The nanobody in this series covers a mostly helical surface of FliT, a flagellar protein from Lachnospiraceae. The patch mixes nonpolar leucine and valine side chains with charged glutamates and arginines, so a binder has both oily and polar surface to match.

Target sequence: MDVEKLATLYQRRYNIMSKIGKETDEILLAAERQDNVSLDLLLDLRQESLGELETNDIEIRAMVEESVADAKLFRSLTTGGEGEEVFSNKWERKISELYHKVEAMLEEVKRKNKQIEFRAGRTKDYYAEKIFT

Starting nanobody (VHH): QVQLVETGGGLVQPGGSLRLSCTASGFFFILYWMNWVRQAPGKGLEWLSSISGLGSAILYADSVKGRFTISRDNAKNTLYLQMNSLQPDDTAVYFCAKEGFGFGPFHFDYWGQGTQVTVSS

Predicted structure:
Amino acid sequence: MDVEKLATLYQRRYNIMSKIGKETDEILLAAERQDNVSLDLLLDLRQESLGELETNDIEIRAMVEESVADAKLFRSLTTGGEGEEVFSNKWERKISELYHKVEAMLEEVKRKNKQIEFRAGRTKDYYAEKIFT
Amino acid sequence: QVQLVETGGGLVQPGGSLRLSCTASGFFFILYWMNWVRQAPGKGLEWLSSISGLGSAILYADSVKGRFTISRDNAKNTLYLQMNSLQPDDTAVYFCAKEGFGFGPFHFDYWGQGTQVTVSS
């Protein structure tokens, strides 16, 4: 497995997730102030960023699934606790660090998305029809 | 809390068709790969199909390729499996399964209770 390329894909994943986090923050603010114009635009922007994340996800899956050895290496990089593993090189350490950072950002996005759903109410139902139909 | 509820199972004759649905709640549905898995009587679990969060990537097991179609409706938080040309060896309990985020196709963190499909004369 080309761990330098995988580290690059994880750096991209981190950057995309950071963008989704910022977009989610803006969506929450728009929902809190009942700004439906901004909410509509921001949901479209986040949808585009979700497309980028999906492309990144497909690329990572393809590398990890090339062999049993690659899948085992990936699991060893991603299942350990923070900062407690011994890594063979700087790229493996970078992958592990970025994986855990992305996981933390995802948990924040999930939490805020629940707040958006709660605050959006009838507005959420309206935007669900416009974006996902 | 994460919930997955399968519906649409039943009794069907060989050569028949069924469409299964899985209604999801308690998580941000469009972020996650979703899967169909079945368990025939007295047998282990068999993975059937996966679909990416936005539906741009779809995978099938060779045993169902060409007969089964996975799809999702993200506005309704619902996963589907259209099953055509059903045969008696398709008899099983069918489960929908949610993948953990960014962990690959082998990490199913939540499952539904399943729906029974019986293919019999």
């Amino acid at each position: 497995m080309d761990v330098e390329k995988l580290a690059t894909l994880y750096q991209r994943r981190y950057n995309i997730m950071s963008k989704i986090g910022k977009e989610t923050d803006e969506i929450l603010l728009a929902a809190e102030r009942q700004d439906n114009v901004s909410l509509d635009l921001l949901l479209d922007l986040r949808q585009e960023s979700l497309g980028e994340l999906e492309t990144n996800d497909i690329e990572i899956r393809a590398m990890v699934e090339e062999s049993v050895a690659d899948a085992k290496l990936f699991r060893s990089l991603t299942t350990g606790g923070e900062g407690e593993e011994v890594f063979s090189n700087k790229w493996e350490r970078k992958i592990s660090e970025l994986y855990h950072k992305v996981e933390a950002m995802l948990e924040e996005v999930k939490r805020k998305n629940k707040q958006i759903e709660f605050r959006a109410g009838r507005t959420k139902d309206y935007y669900a029809e416009k974006i996902f139909t | 809390q994460v919930q997955l509820v399968e519906t649409g199972g039943g009794l069907v004759q060989p050569g028949g068709s069924l469409r299964l649905s899985c209604t999801a709640s308690g998580f941000f549905f469009i972020l996650y790969w979703m899967n169909w898995v079945r368990q025939a009587p007295g047998k282990g679990l068999e993975w059937l199909s996966s679909i990416s969060g936005l539906g741009s990537a779809i995978l099938y097991a060779d045993s169902v390729k060409g007969r089964f179609t996975i799809s999702r409706d993200n506005a309704k938080n619902t996963l589907y499996l259209q099953m055509n040309s059903l045969q008696p060896d398709d008899t099983a309990v069918y489960f929908c399964a949610k993948e953990g985020f960014g962990f690959g196709p082998f990490h199913f963190d939540y499952w539904g209770q399943g729906t029974q499909v019986t293919v019999s004369s």

Every effect on binding described here comes from computation, as does every structure, and none has been measured. Each variant is compared with the parent, meaning the best design so far. Residues are numbered sequentially along each chain, with no antibody numbering scheme.

## Variant 1: F28Q

F28, in the binder's CDR1, rests against the target's R46, V109 and N113. F28Q trades its ring for a polar amide.

The predicted change in binding is a large decrease. The variant cannot be placed on the target with confidence, but a likely explanation is that this spot prefers a nonpolar side chain. The parent stays.

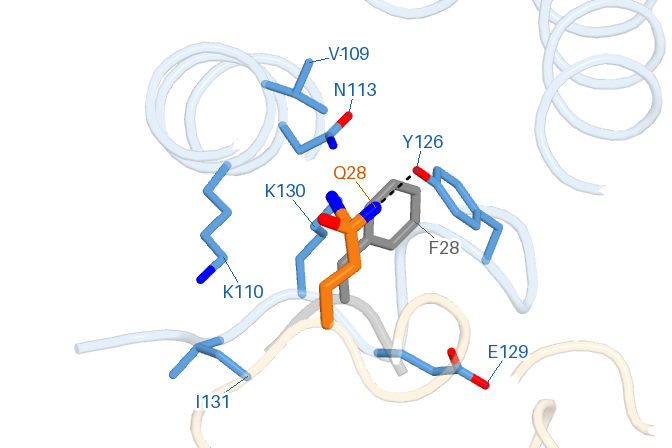
F28Q near target V109, K110 and N113, with the old side chain in gray, the new one in orange and target residues in blue. In every panel, a dashed line is a polar contact in that particular model; the discussion ignores those that don't recur across predictions.

## Variant 2: S52N

In CDR2, S52 sits against the target's E54 and hydrogen-bonds to it. S52N replaces the hydroxyl with a larger amide.

The edit is expected to weaken binding sharply and is dropped. No reliable bound structure emerges. Asparagine can also donate hydrogen bonds, so the trouble may be size and geometry so close to E54.

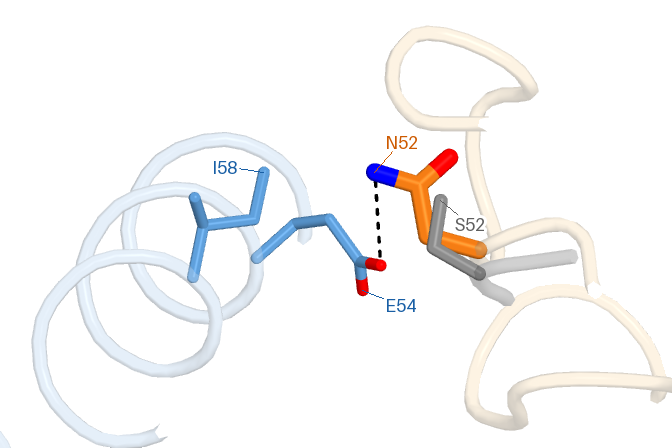
S52N beside target E54 and I58.

## Variant 3: E99D

E99, in CDR3, forms a salt bridge with the target's R61. E99D keeps the negative charge on a side chain one carbon shorter.

The E99D variant is predicted to bind far less avidly than the parent. Its placement is uncertain, but charge alone appears insufficient: the carboxylate probably needs glutamate's reach to meet R61.

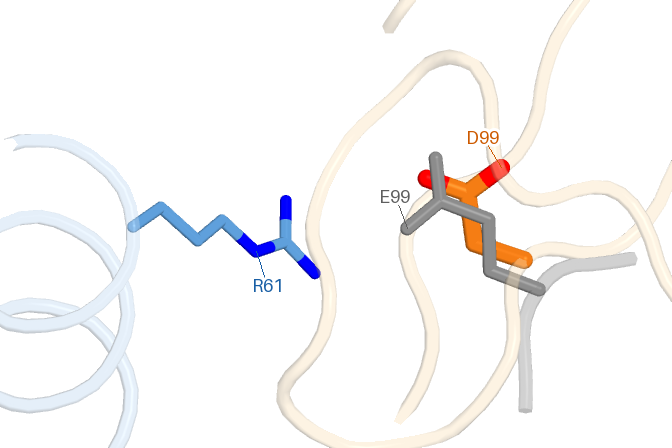
E99D with target R61.

## Variant 4: F101V

The ring of F101, also in CDR3, nestles among the target's L53, V102 and L106. F101V puts a small, branched hydrophobic residue there.

The model says F101V greatly weakens the interface, and it offers no trustworthy picture of the new contacts. Valine is plausibly too short to reach the surface that the ring covers.

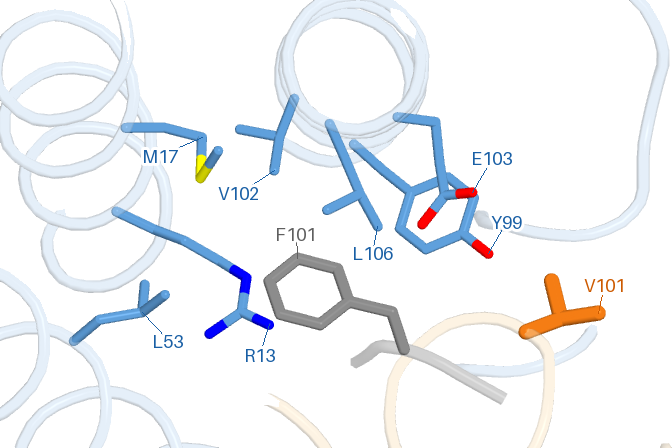
F101V laid onto the parent's pose, among target residues including L53, V102 and L106.

## Variant 5: L54N

The binder's L54, in CDR2, leans on the target's L50 and E54, and its backbone hydrogen-bonds to that glutamate. L54N introduces a polar side chain of similar size.

For computed binding, the result is a loss relative to the parent, though a less severe one than those above. The bound arrangement is unresolved. Since asparagine could offer the same backbone bond, poorer nonpolar contact with L50 is the likelier cause.

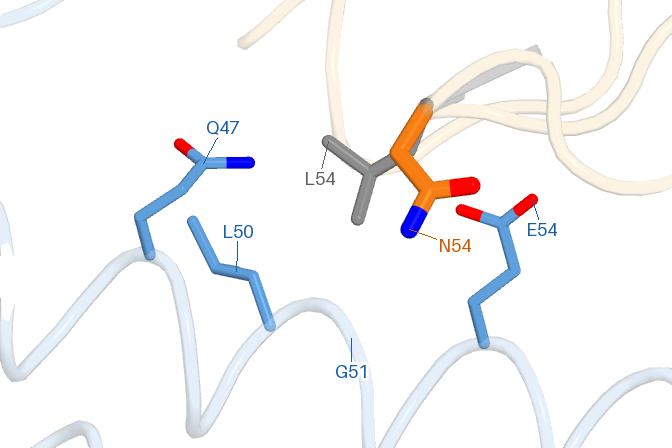
L54N near target Q47, L50, G51 and E54.

## Variant 6: G102F

G102, in CDR3, only grazes the target's Y10, R13, D57, F74 and Y99. G102F adds a large ring where there is no side chain.

Should G102F be adopted, the target is expected to be held much more weakly, so glycine stays. With no dependable structure, the reason is a guess: the ring may not fit, or the loop may need a backbone shape that favors glycine.

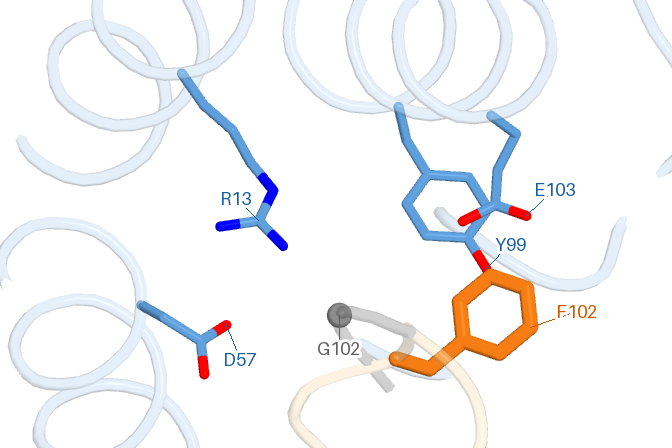
G102F laid onto the parent's pose, with target R13, D57, Y99 and E103.

## Variant 7: F103G

Next along CDR3, F103 lies against the target's Y99. F103G removes its side chain entirely.

The predicted change in binding is an increase, and this variant becomes the parent. G103 merely brushes the target's R13, D57, I60 and R61, which does not explain the gain. Its neighbors offer a clue: F101 now also reaches the target's R13 and M17, and the G102 backbone hydrogen-bonds to the target's Y10. Less bulk and more flexibility may let the loop seat better.

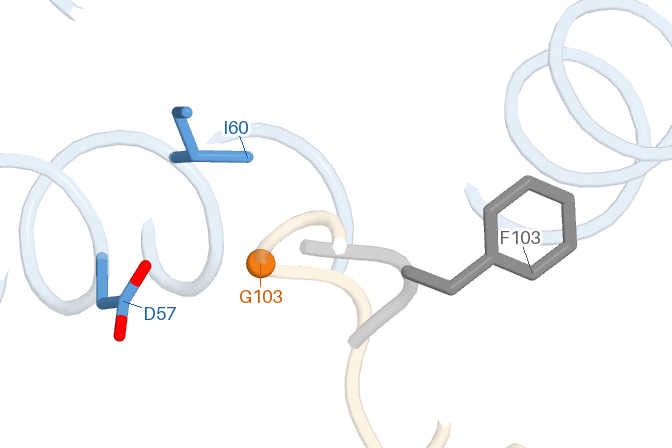
F103G near target D57 and I60, with the old binder laid onto the new pose.

## Variant 8: F101Y

In the new parent, F101 contacts the target's R13, M17, L53, V102 and L106. F101Y adds a hydroxyl to the tip of the ring.

This edit is expected to weaken binding greatly, and no convincing complex is found. The rigid ring may push its hydroxyl into a place with too little room or no hydrogen-bond partner.

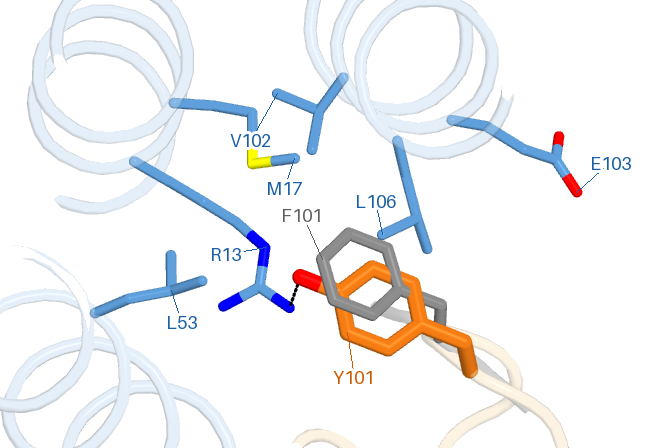
F101Y among target R13, M17, L53, V102, E103 and L106.

## Variant 9: E99N

The binder's E99 still pairs with the target's R61. E99N makes the side chain both shorter and neutral.

By prediction, this variant should bind far less avidly than the parent. N99 finds no stable contact, the nanobody shifts on the target, and CDR1 residues I30 and L31 both lose touch with the target's L50. The salt bridge therefore seems to help position the whole binder.

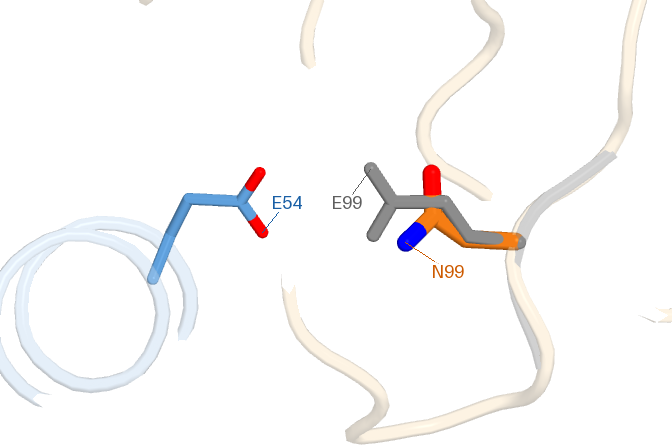
E99N with target E54, the old binder laid onto the new pose.

## Variant 10: S56P

S56, in CDR2, hydrogen-bonds to the target's E54 through both backbone and side chain. S56P replaces it with proline, whose side chain closes onto the backbone.

In the model, S56P weakens the interface severely. P56 touches E54 but makes neither bond, as fits a residue with no backbone NH and no hydroxyl. The binder's G53 also loses its backbone bond to E54, and I30 comes off the target's L50. One edit apparently disturbs much of the network around this glutamate.

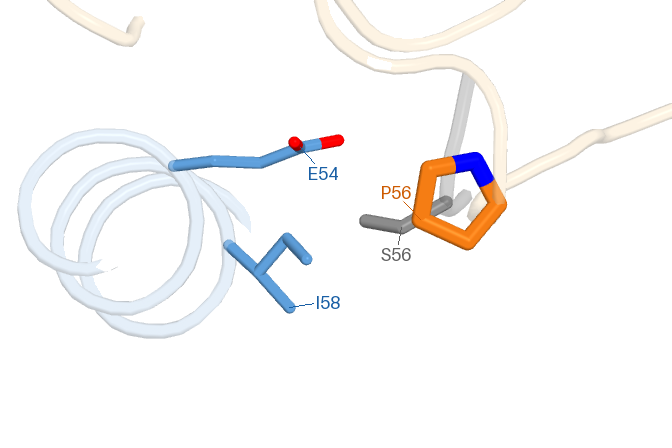
S56P beside target E54 and I58.

## Variant 11: F101Q

F101Q puts a flexible, polar side chain in place of the ring that meets the target's R13, M17, L53, V102 and L106.

Computed binding comes out about level with the parent, so F101 is kept. Q101 hydrogen-bonds to the target's R13 and E103 and lies against both, along with Y99, V102 and L106. The binder's L31 gains contact with L106, while G102 loses its bond to the target's Y10.

These gains and losses seem to cancel. Glutamine reaches further than valine and bends more freely than tyrosine, which may let it find polar partners at the edge of this hydrophobic patch.

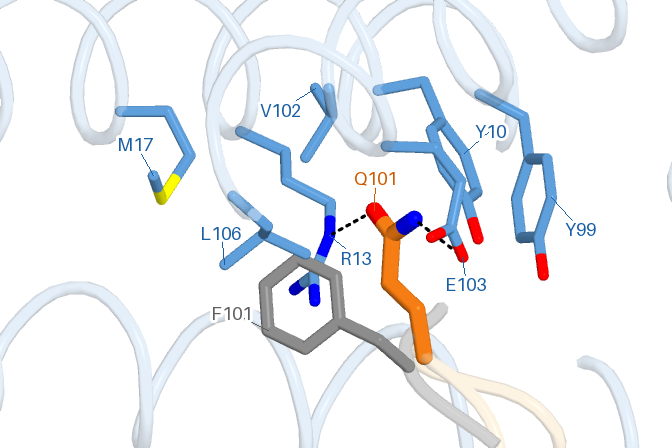
F101Q among target residues including R13, Y99, V102, E103 and L106.

## Variant 12: S52N

S52N returns, this time in a parent carrying F103G. As before, the serine touches the target's E54 and hydrogen-bonds to it.

With asparagine in place, the target is predicted to be held far more weakly, and again the binder has no well-defined position. The same result in two backgrounds suggests a local need for a small residue beside E54.

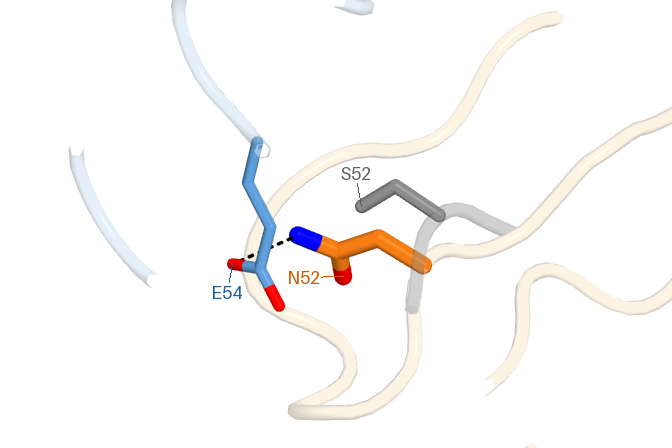
S52N with target E54.

## Variant 13: F28L

In the current parent, F28 of CDR1 rests on the target's N113. F28L swaps the flat ring for a smaller, branched hydrocarbon.

The computed effect is an increase in binding, and F28L joins F103G in the parent. L28 settles against the target's K110 and F132. The binder's framework residue N77 gains a hydrogen bond to the backbone of the target's T133, although the binder's L31 loses contact with L50. Unlike glutamine, leucine keeps this position nonpolar, and its shape may better accommodate the target's C-terminal tail.

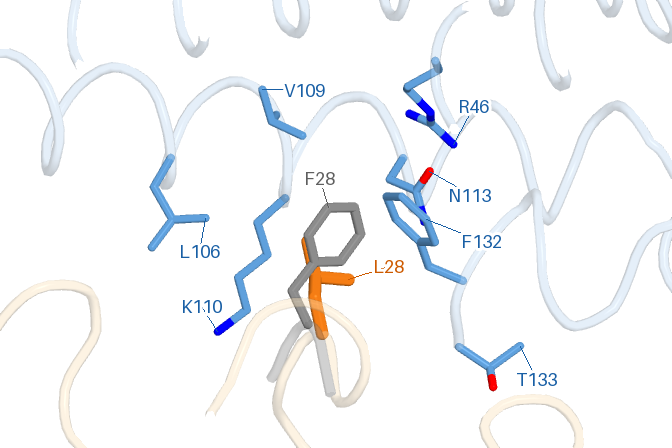
F28L near target residues including K110, N113, F132 and T133.

## Variant 14: I30R

Nearby in CDR1, I30 also touches the target's F132. I30R introduces a long, positively charged side chain.

I30R is expected to weaken binding and is not kept. R30 maintains contact with F132 and adds a hydrogen bond to the backbone of the target's E129, but framework residue N74 loses its own contact with E129. The new bond may not repay that loss and the cost of stripping water from a charged group.

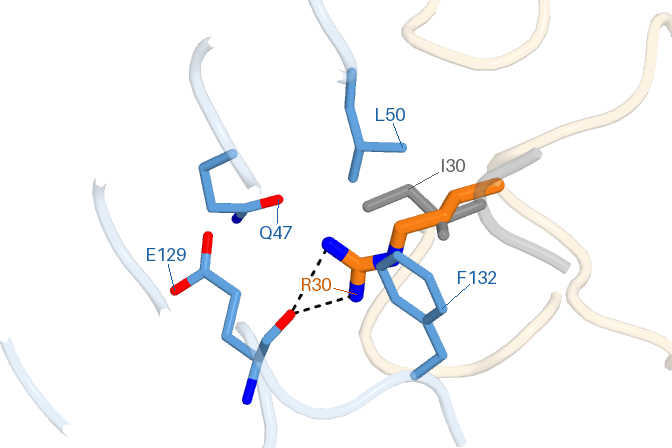
I30R with target Q47, L50, E129 and F132.

## Variant 15: E99Y

E99Y replaces the CDR3 glutamate that pairs with the target's R61 with a large, neutral aromatic residue.

This variant is modelled to bind far less avidly than the parent, and its contacts cannot be assigned reliably. Tyrosine can stack against arginine, but here that seems no substitute for a well-placed negative charge.

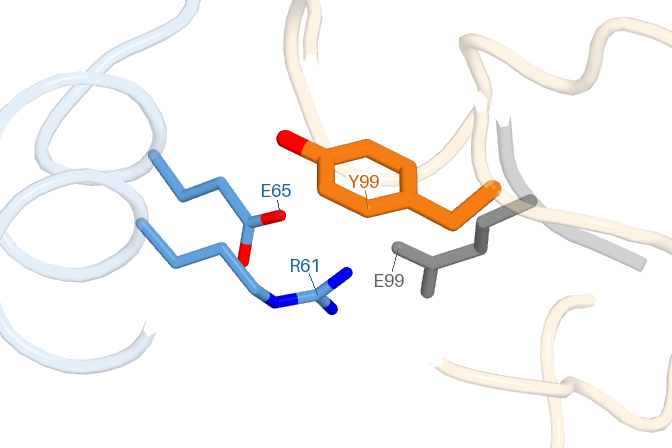
E99Y near target R61 and E65.

## What this target wants

The best design overall is variant 13, which carries F28L and F103G. It is predicted to bind far better than the start, with moderate confidence in the modelled interface.

Final sequence: QVQLVETGGGLVQPGGSLRLSCTASGFLFILYWMNWVRQAPGKGLEWLSSISGLGSAILYADSVKGRFTISRDNAKNTLYLQMNSLQPDDTAVYFCAKEGFGGGPFHFDYWGQGTQVTVSS

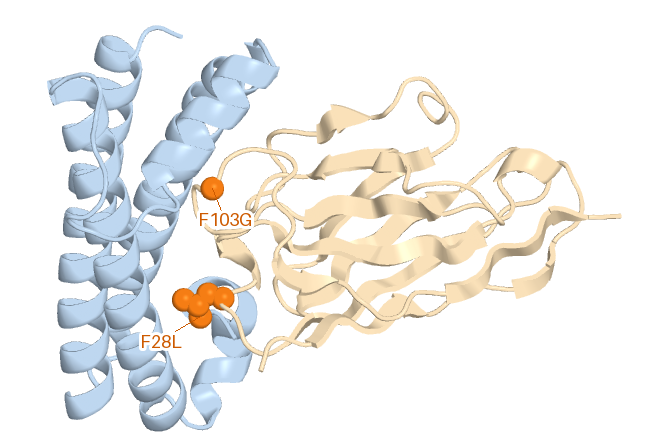
The whole final complex, with the target in pale blue, the binder in pale orange and the edits F28L and F103G marked by orange spheres.

The predictions favor a binder that satisfies two charged residues on FliT. The target's E54 takes hydrogen bonds from CDR2, through the side chains of S52 and S56 and the backbones of G53, L54 and S56. Asparagine at 52 and proline at 56 are both strongly disfavored. The target's R61, flanked by the binder's W33 and P105, is best served by glutamate at 99, where both charge and length appear to matter.

Around these anchors, the predictions favor nonpolar side chains: leucine at binder position 54 against the target's L50, and leucine at 28 and isoleucine at 30 against its F132. The polar or charged replacements tried at these positions all lower predicted binding.

In CDR3, position 101 seems to need enough reach to meet the target's V102 and L106. Phenylalanine and glutamine do about equally well, while valine and tyrosine fare far worse. At 102 and 103, the predictions favor glycine over phenylalanine, so this stretch of the loop is best kept small and flexible.